Client: The target is the bacterial protein CcgAII.

Target sequence: MTTQTLEQTLEDFRRQCESFARKQQPRCGLIYELYQRRLSADIDGYLAGVPAEYREELIAVARREFDYLTQDEIAEEIRQDRENDYCSHGIERNCCPLGCGDLDDY

Starting antibody Fv: VH: QVQLVQSGAEVKKPGASVKVSCKAFGYTSGLRPIHWVRQAPGQGLEWVGWIIPIIGITNYAQKFQGRVTMTRDTSISTAYMELSRLRSDDTAVYYCARQGYKTVNLDIWGQGTMVTVSS VL: DIQMTQSPSSVSASVGDRVTIACRASESLGLFLNWYQQRPGKAPQLLIYAVSVLQSGVPSRFSGSGSGTDFTLTINSLQPEDFATYYCQQAKGTVLTFGGGTKLEIK

In silico complex, binder last:
């Protein structure tokens, strides 16, 4: 297989991330944080298959151009939401749309 | 401290287009989804659509499909709504609003832009 | 689109009264129900989100409740500044819809 340049790899990655975003947005309704999490999971799946030498550059593009978050960052957001009483925990256990509710367990 | 400032009032003829701007101020805003909501004189609130500024993905209410275009310029923290083929019943105040955290609430609103469509 | 029905469309009340405003959705909303207050000549302001959580700065005389398709905004001990129009809003679907509004007027 012909080795792709970094420039071609970035172009393919951007195209794929845009495809992921357009797939996920309708499935999340209007909940931006759910969309961001699901988009980031799709991007993680793509990143697993790219050469390790390019991954840092691709992650930088994902953060800058697609608002990507790592799974560790998502987990920390969920933890912080649970610790700050402005999460909807005080009303119902599934009240937080991003980290505590049924939508995250799809 | 965080605020949305909209462009000024517009008077248009039927068939024309209008483009309203919505600029975000405050160092913690500008990238959350921006919604557009209108209110005809004496009437209730009507959702027009929204844009995710960082990637430019939009979703419009069915009533406005084909007539509305929402865009953004993230370098100046500004969202735009353009409505074409204006009719007299498009006369309304047009608001931009930022989507707040969690349940798709609209926590910060612009001051509104009156668009008057008359012959 | 999810249809939102508010009732009553208007209500007259006196300072100190307790008022309830109802909002009904055409399908179950979970926590995706918000309330807004709009004073005359002003933009709407977020009042309550996630059915019952008060936005910062909102007085405790306001409360929200409900589940499924039926929701209520309650104002205890009305103050002069509470005379405004109130809207419910759903955000479960792919579009937002608002209720028709309830105008609260001084009796």
């Amino acid at each position: 297989m012909t080795t792709q340049t970094l420039e071609q790899t970035l172009e393919d990655f951007r195209r794929q991330c845009e495809s992921f975003a357009r797939k996920q947005q309708p499935r999340c309704g209007l909940i931006y944080e759910l969309y961001q999490r699901r988009l980031s999971a799709d991007i993680d799946g793509y990143l697993a298959g790219v050469p390790a030498e390019y991954r840092e550059e691709l992650i930088a593009v994902a953060r800058r151009e697609f608002d990507y978050l790592t799974q560790d960052e998502i987990a920390e957001e969920i933890r912080q939401d649970r610790e700050n009483d402005y999460c909807s925990h005080g009303i119902e256990r599934n009240c937080c749309p991003l980290g505590c509710g049924d939508l995250d367990d799809y | 401290q965080v605020q949305l400032v909209q462009s000024g009032a517009e008077v248009k003829k039927p068939g024309a287009s209008v483009k309203v701007s919505c600029k975000a101020f405050g160092y913690t805003s500008g990238l959350r989804p921006i919604h557009w909501v209108r209110q005809a004189p004496g009437q209730g609130l009507e959702w027009v659509g929204w844009i995710i500024p960082i990637i430019g993905i939009t979703n419009y209410a069915q009533k406005f499909q084909g007539r509305v275009t929402m865009t953004r310029d993230t370098s100046i923290s500004t969202a735009y709504m353009e409505l074409s083929r204006l009719r007299s019943d498009d006369t309304a105040v047009y608001y931009c609003a930022r989507q707040g955290y969690k349940t798709v609430n609209l926590d910060i609103w612009g001051q509104g832009t009156m668009v008057t469509v008359s012959s | 689109d999810i249809q939102m029905t508010q009732s009553p469309s208007s209500v007259s009340a006196s300072v100190g009264d307790r008022v309830t405003i109802a909002c009904r959705a055409s399908e179950s909303l979970g926590l995706f129900l918000n309330w807004y207050q709009q004073r005359p000549g002003k933009a709407p302001q977020l009042l309550i989100y996630a059915v019952s959580v008060l936005q910062s700065g909102v007085p405790s005389r306001f409360s929200g409740s409900g589940s499924g398709t039926d929701f209520t905004l309650t104002i205890n001990s009305l103050q002069p500044e509470d005379f405004a129009t109130y809207y419910c809003q759903q955000a479960k679907g792919t579009v937002l819809t608002f209720g028709g509004g309830t105008k609260l007027e001084i009796k």

Consultant: All structures and binding effects here are predictions, not measurements, and may be mistaken.

Client: Numbering each chain sequentially, what comes of heavy-chain Tyr101 to Phe and Val104 to Met?

Consultant: The variant ranks lower than the parent, our starting design. In the parent, Tyr101 rests against target Glu33, and Val104 against target Leu30 and Ile31. The variant has no reliable placement. The lost hydroxyl could matter, or the longer methionine may fit poorly where compact valine sits.

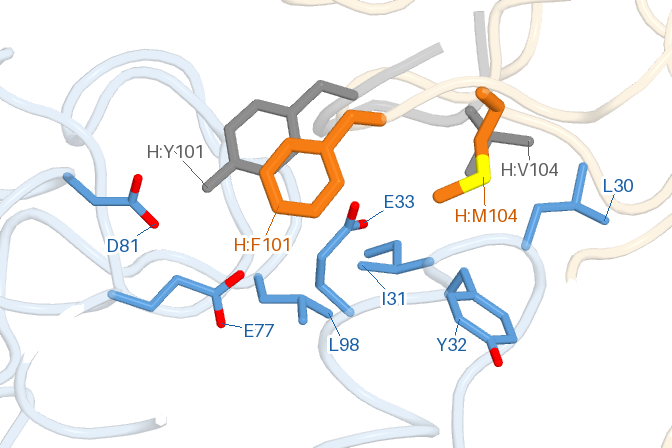
Heavy-chain Tyr101 to Phe and Val104 to Met near target Leu30, Ile31 and Glu33, with old side chains gray, new ones orange and target residues blue. Here and below, any dashes link polar atoms that lie close in one sampled model; the text goes by what most predictions agree on, which may be fewer bonds.

Client: What about heavy-chain Thr103 to Gly with light-chain Thr94 to Gly?

Consultant: Predicted affinity is essentially unchanged, so the parent stays. Thr103 has no stable contact and Thr94 only grazes target Gly29 and Leu30, so there is probably little to lose. The glycines brush target Glu33 and Leu30, and a shifted pose brings heavy-chain Lys102 against target Gly90.

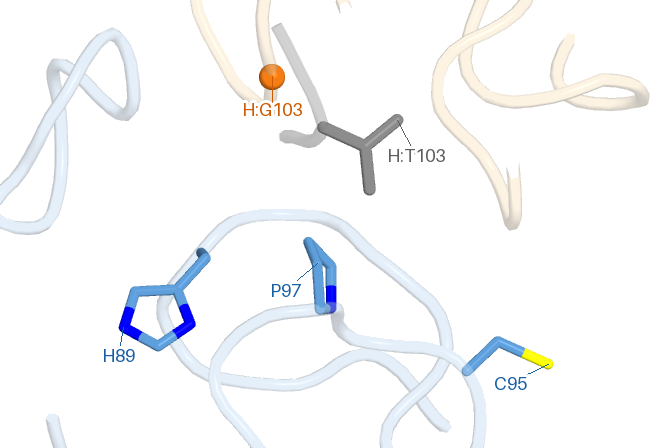
Heavy-chain Thr103 to Gly, with target His89, Cys95 and Pro97.

Client: And heavy-chain Ile57 to Val with light-chain Leu96 to Trp?

Consultant: This pair is predicted to bind more weakly and is dropped. Ile57 lies along target Arg22 and Gln25, while Leu96 meets target Leu30. Valine may fall short, or tryptophan may crowd its neighbor, but there is no dependable pose to tell which.

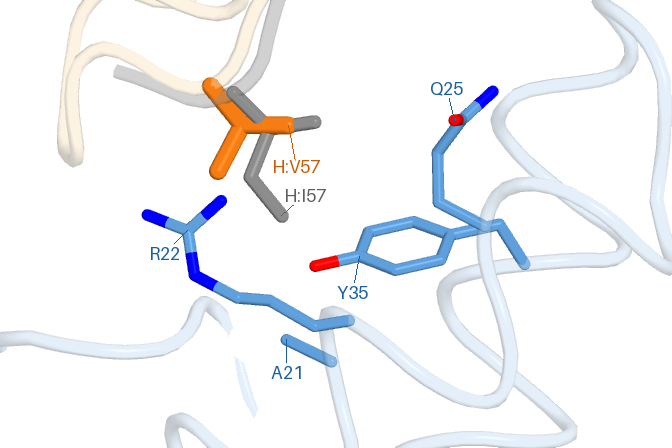
Heavy-chain Ile57 to Val, overlaid on the parent's pose near target Arg22 and Gln25.

Client: How do heavy-chain Lys102 to Arg and light-chain Leu31 to Met fare?

Consultant: They rank level with the parent, which stays. Where lysine only skims target Glu33, arginine makes a backbone hydrogen bond with it, contacts target Tyr86 and forms a salt bridge with target Asp81. Methionine sits more loosely than leucine on target Cys95, possibly offsetting those gains.

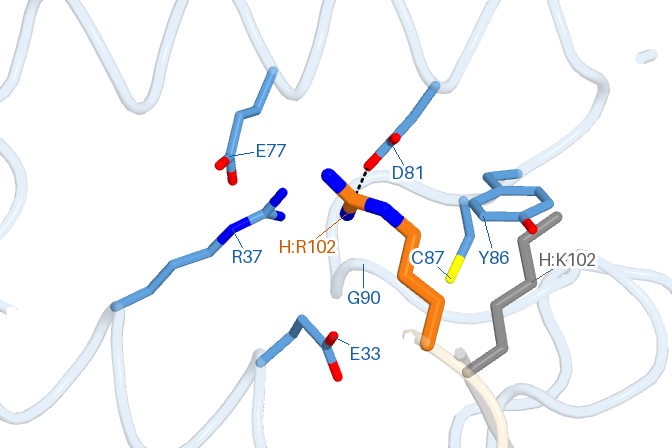
Heavy-chain Lys102 to Arg, with target Glu33, Asp81 and Tyr86.

Client: Heavy-chain Tyr101 to Asn and light-chain Val95 to Thr?

Consultant: Predicted binding holds steady, and neither is kept. Asparagine retains only a glancing contact with target Glu33, suggesting the aromatic ring is dispensable. Threonine, similar to valine in shape, likewise just reaches target Leu30.

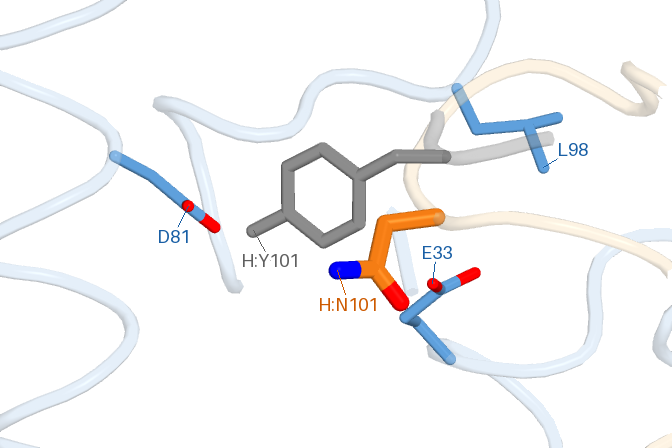
Heavy-chain Tyr101 to Asn, with target Glu33, Asp81 and Leu98.

Client: What happens with heavy-chain Trp50 to Met and Tyr101 to Lys?

Consultant: The rank is about the same, so the parent remains. Methionine gives up most of tryptophan's contact with target Leu30, while lysine still lies against target Glu33, whose negative charge should suit it. The pose moves, taking light-chain Phe32 off target Ile31 and putting heavy-chain Lys102 on target Tyr86 but near the similarly charged target Arg37.

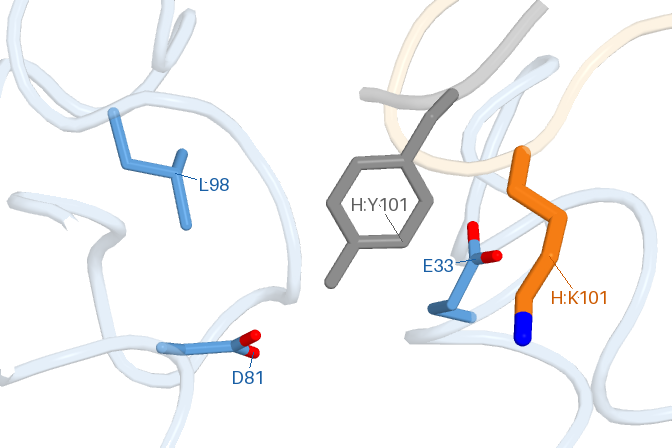
Heavy-chain Tyr101 to Lys, with target Glu33, Asp81 and Leu98.

Client: And the round with heavy-chain Lys102 to Tyr and Thr103 to Leu?

Consultant: Predicted affinity is comparable, and the parent is retained. The old residues hardly engage the target. Tyrosine nestles against target Glu33, His89 and Gly90 and hydrogen-bonds to target Arg37 and Asp81, while leucine meets target Ile91. The contacts do not explain why this richer interface brings no gain.

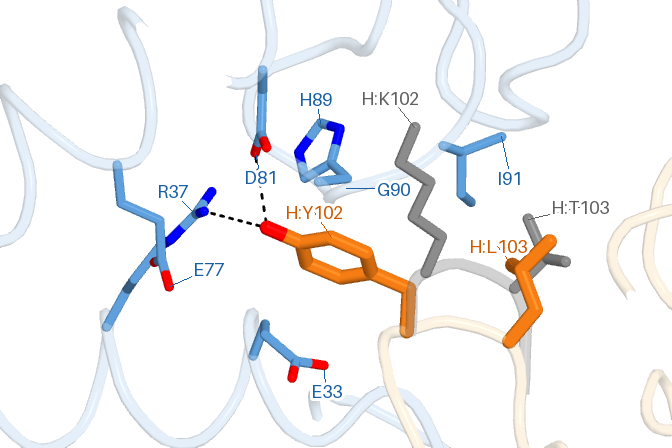
Heavy-chain Lys102 to Tyr and Thr103 to Leu, with target Glu33, Arg37, Asp81 and Ile91.

Client: Suppose heavy-chain Tyr101 to Lys comes with light-chain Phe32 to Tyr?

Consultant: That ranks about even and is not adopted. Lysine preserves the contact with target Glu33. Phe32 covers target Ile31 and Pro97, whereas the more polar tyrosine only brushes the proline. In the altered pose, heavy-chain Lys102 gains target Tyr86 and heavy-chain Ile57 loses target Gln25, perhaps an even trade.

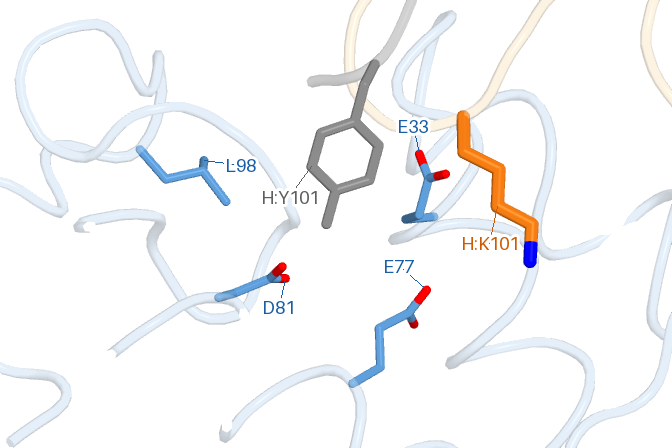
Heavy-chain Tyr101 to Lys, with target Glu33, Glu77 and Asp81.

Client: What of heavy-chain Ile55 to Trp and Gln99 to Ala?

Consultant: Predicted affinity is lower, so both are discarded. Ile55 sits on Ala21 in a target helix, and Gln99 hydrogen-bonds to the backbone of target Leu30. No convincing pose emerges. Alanine's side chain cannot make that bond, and tryptophan may be too bulky for the helix surface; either could be responsible.

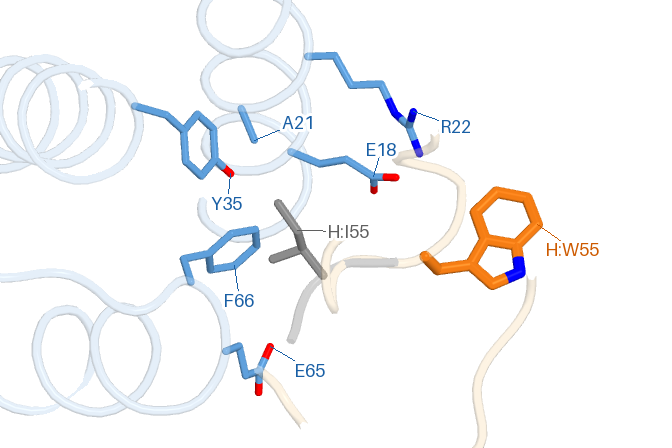
Heavy-chain Ile55 to Trp, overlaid on the parent's pose near target Glu18, Ala21 and Arg22.

Client: Heavy-chain Ile57 to Glu with light-chain Val53 to Leu?

Consultant: This ranks lower, leaving the parent in place. The variant cannot be positioned with confidence. Val53 has no lasting target contact, so suspicion falls on losing Ile57 from target Arg22 and Gln25. Glutamate could in principle pair with arginine, but nonpolar packing along these side chains may matter more.

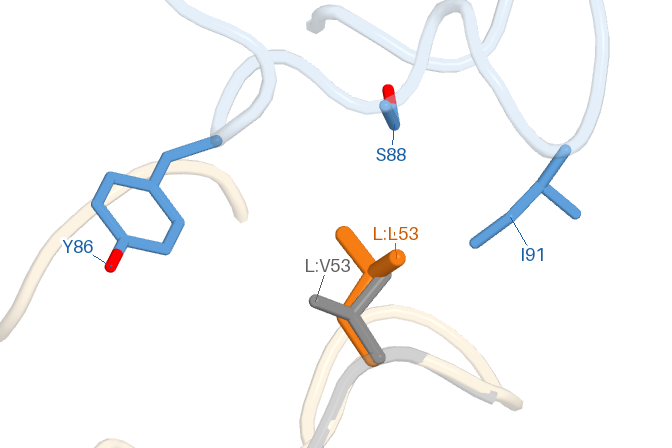
Light-chain Val53 to Leu, overlaid on the parent's pose with target Tyr86, Ser88 and Ile91.

Client: How about heavy-chain Arg32 to Val with light-chain Phe32 to Tyr?

Consultant: It is predicted to bind more weakly and is set aside. Arg32 forms a salt bridge with target Glu33, and Phe32 contacts target Ile31 and Pro97; the variant's pose is uncertain. The tyrosine is tolerated in an earlier pairing, which points tentatively to valine or to the combination.

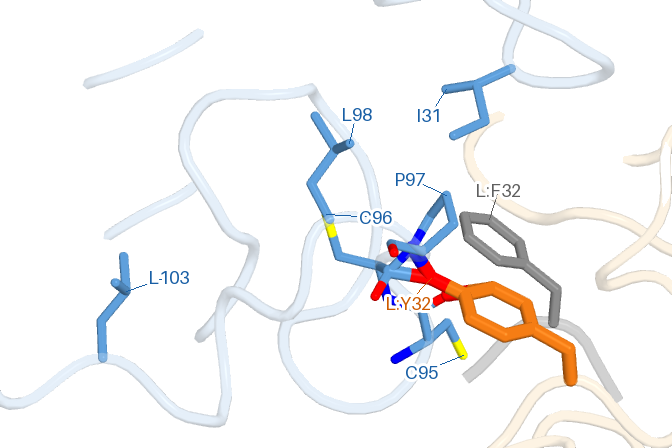
Light-chain Phe32 to Tyr, with target Ile31, Cys95 and Pro97.

Client: What do light-chain Val51 to Ala and Gln55 to His do?

Consultant: Predicted affinity is higher, and this becomes the parent. Neither CDR-L2 position steadily touches the target before or after, so direct contacts do not explain it. The pose adjusts: heavy-chain Lys102 meets target Gly90, and light-chain Phe32 trades target Ile31 for Ile91. An indirect effect on loop shape is plausible, from either mutation or both.

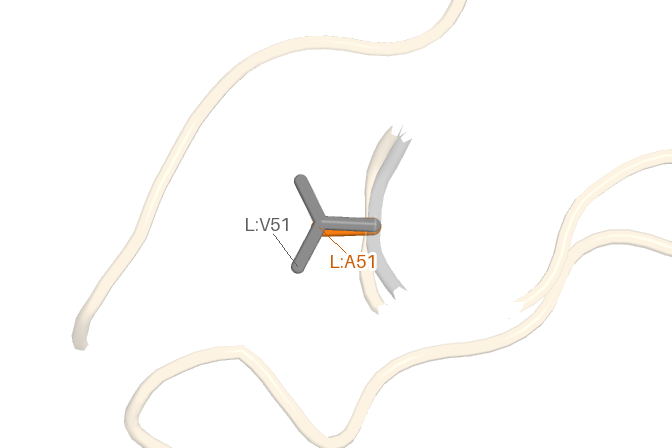
Light-chain Val51 to Ala, with the old binder overlaid on the new pose and no target residue close enough to draw.

Client: And heavy-chain Arg32 to Ile with light-chain Thr94 to Asn?

Consultant: The pair ranks higher, and both are carried forward. Isoleucine keeps the contact arginine makes with target Tyr32 in this parent but gives up the salt bridge to target Glu33, so that bridge appears dispensable. Asn94, like threonine, touches the target only lightly.

As the pose shifts, heavy-chain Ser29 hydrogen-bonds to target Asp67, and heavy-chain Leu31 leaves target Glu65 for Tyr32 and Tyr35. Heavy-chain Pro33 loses target Tyr32, and heavy-chain Tyr101 its hydrogen bond to target Asp81. Better seating of CDR-H1 on the target's tyrosines may outweigh these losses, though neither mutation can be credited alone.

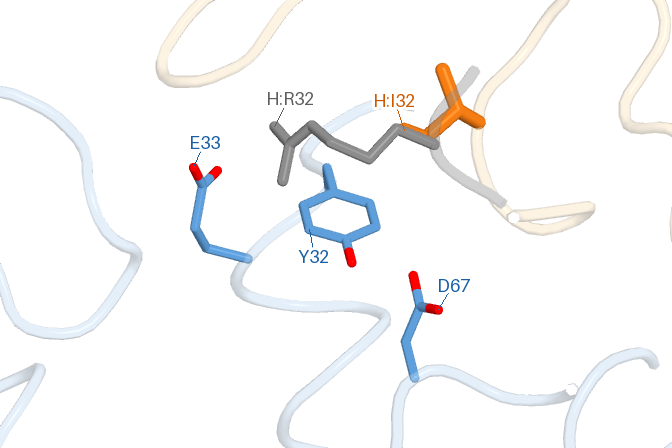
Heavy-chain Arg32 to Ile, with target Tyr32, Glu33 and Asp67.

Client: What follows from heavy-chain Ile55 to Val and Val104 to His?

Consultant: Predicted affinity is far lower, and the parent stands. Ile55 now lies against target Ala21 and Arg22, with a backbone hydrogen bond to the latter, and Val104 rests on target Leu30. With no trustworthy pose, I can only infer that valine underfills the helix contact or that the larger, polar histidine suits the leucine poorly.

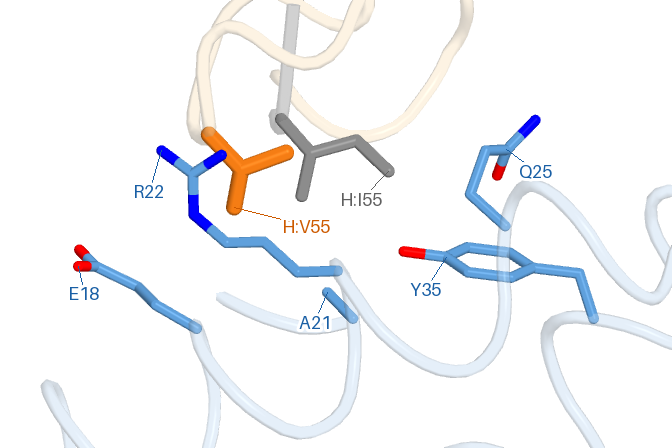
Heavy-chain Ile55 to Val, with target Glu18, Ala21 and Arg22.

Client: Heavy-chain Ile55 to Asp and Lys102 to Leu?

Consultant: This variant ranks far lower and is dropped. It has no reliable pose. Aspartate would put a negative charge on isoleucine's nonpolar contact, near target Glu18. Lys102 in this parent contacts target Glu33 and Tyr86 and forms a salt bridge with target Asp81, which leucine cannot do. Both mutations could hurt.

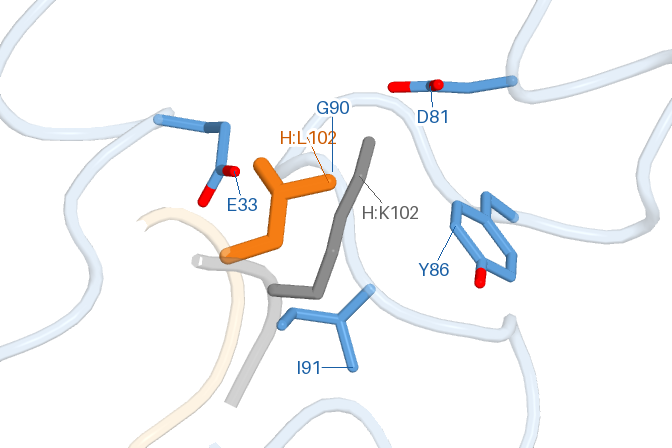
Heavy-chain Lys102 to Leu, overlaid on the parent's pose near target Glu33, Asp81 and Tyr86.

Client: What about heavy-chain Leu31 to Arg alone?

Consultant: It is predicted to bind much more weakly, so leucine stays. Leu31 is tucked among target Tyr32, Tyr35, Gln36, Leu39 and Asp67. Here the loss belongs to a single mutation. The variant's placement is unresolved, but a long, charged side chain probably fits this partly hydrophobic site badly, despite the nearby aspartate.

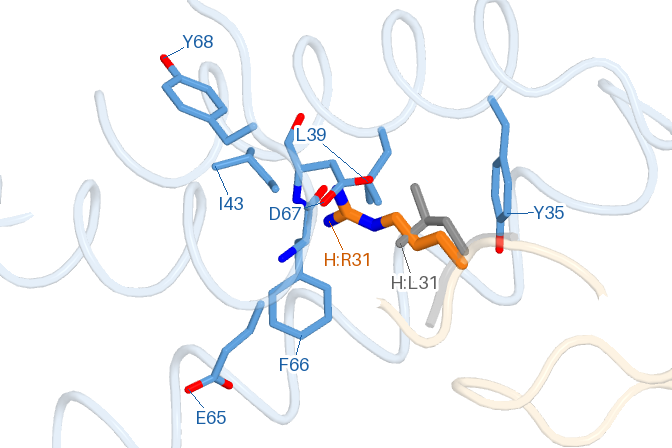
Heavy-chain Leu31 to Arg, overlaid on the parent's pose near target Tyr35, Leu39 and Asp67.

Client: And heavy-chain Asn105 to Gly?

Consultant: This is predicted to bind more tightly and becomes the parent. Neither residue makes a stable target contact, so glycine may act by letting CDR-H3 bend differently. Elsewhere, heavy-chain Trp50 gains target Gln25, heavy-chain Ile55 gains target Glu18, and light-chain Val53 replaces light-chain Phe32 on target Cys95. Heavy-chain Lys102 leaves target Tyr86.

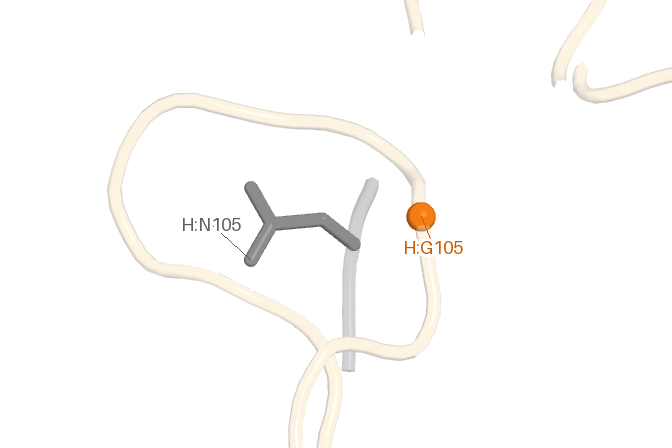
Heavy-chain Asn105 to Gly, with no target residue close enough to draw.

Client: Which design is best overall?

Consultant: That one, which ranks far higher than the start, with moderate confidence in its predicted interface. It carries heavy-chain Arg32 to Ile and Asn105 to Gly, and light-chain Val51 to Ala, Gln55 to His and Thr94 to Asn.

Final sequence: VH: QVQLVQSGAEVKKPGASVKVSCKAFGYTSGLIPIHWVRQAPGQGLEWVGWIIPIIGITNYAQKFQGRVTMTRDTSISTAYMELSRLRSDDTAVYYCARQGYKTVGLDIWGQGTMVTVSS VL: DIQMTQSPSSVSASVGDRVTIACRASESLGLFLNWYQQRPGKAPQLLIYAASVLHSGVPSRFSGSGSGTDFTLTINSLQPEDFATYYCQQAKGNVLTFGGGTKLEIK

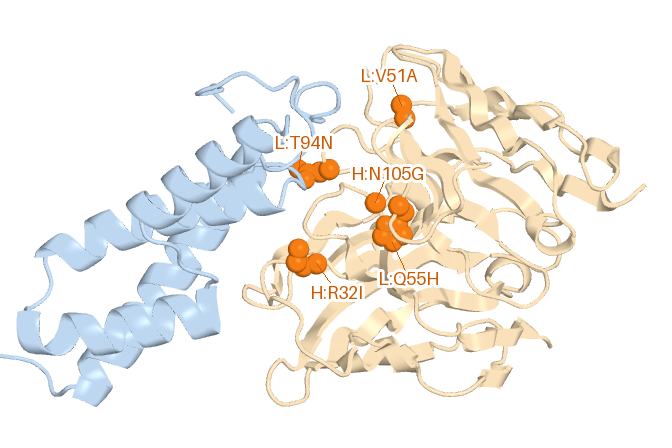
The final complex, with the target pale blue, the binder pale orange and side chains that differ from the start as orange spheres.

Client: So what does this target want from a binder?

Consultant: The predictions favor well-fitted nonpolar side chains, mostly from the heavy chain. Its Leu31 and Ile32 sit on target Tyr32, with the leucine also reaching target Tyr35 and Leu39. Heavy-chain Ile52, Ile55 and Ile57 line the target helix from Glu18 to Gln25, while heavy-chain Trp50 and Val104 cover target Leu30. Light-chain Leu31, Ala50 and Val53 meet target Cys95, and light-chain Phe32 meets target Pro97.

Polar partners complete the modelled interface: heavy-chain Tyr27 and Ser29 with target Asp67, heavy-chain Gln99 with the target Leu30 backbone, heavy-chain Lys102 with target Glu33, and light-chain Asn94 with target Gln25. Glycine is favored at heavy-chain 105, while heavy-chain 101 to 103 accept several substitutions without benefit.

The clearest thing to avoid is arginine at heavy-chain 31. On the less certain evidence of paired mutations, the predictions also disfavor resizing or charging heavy-chain Ile55 and Ile57, and enlarging heavy-chain Val104.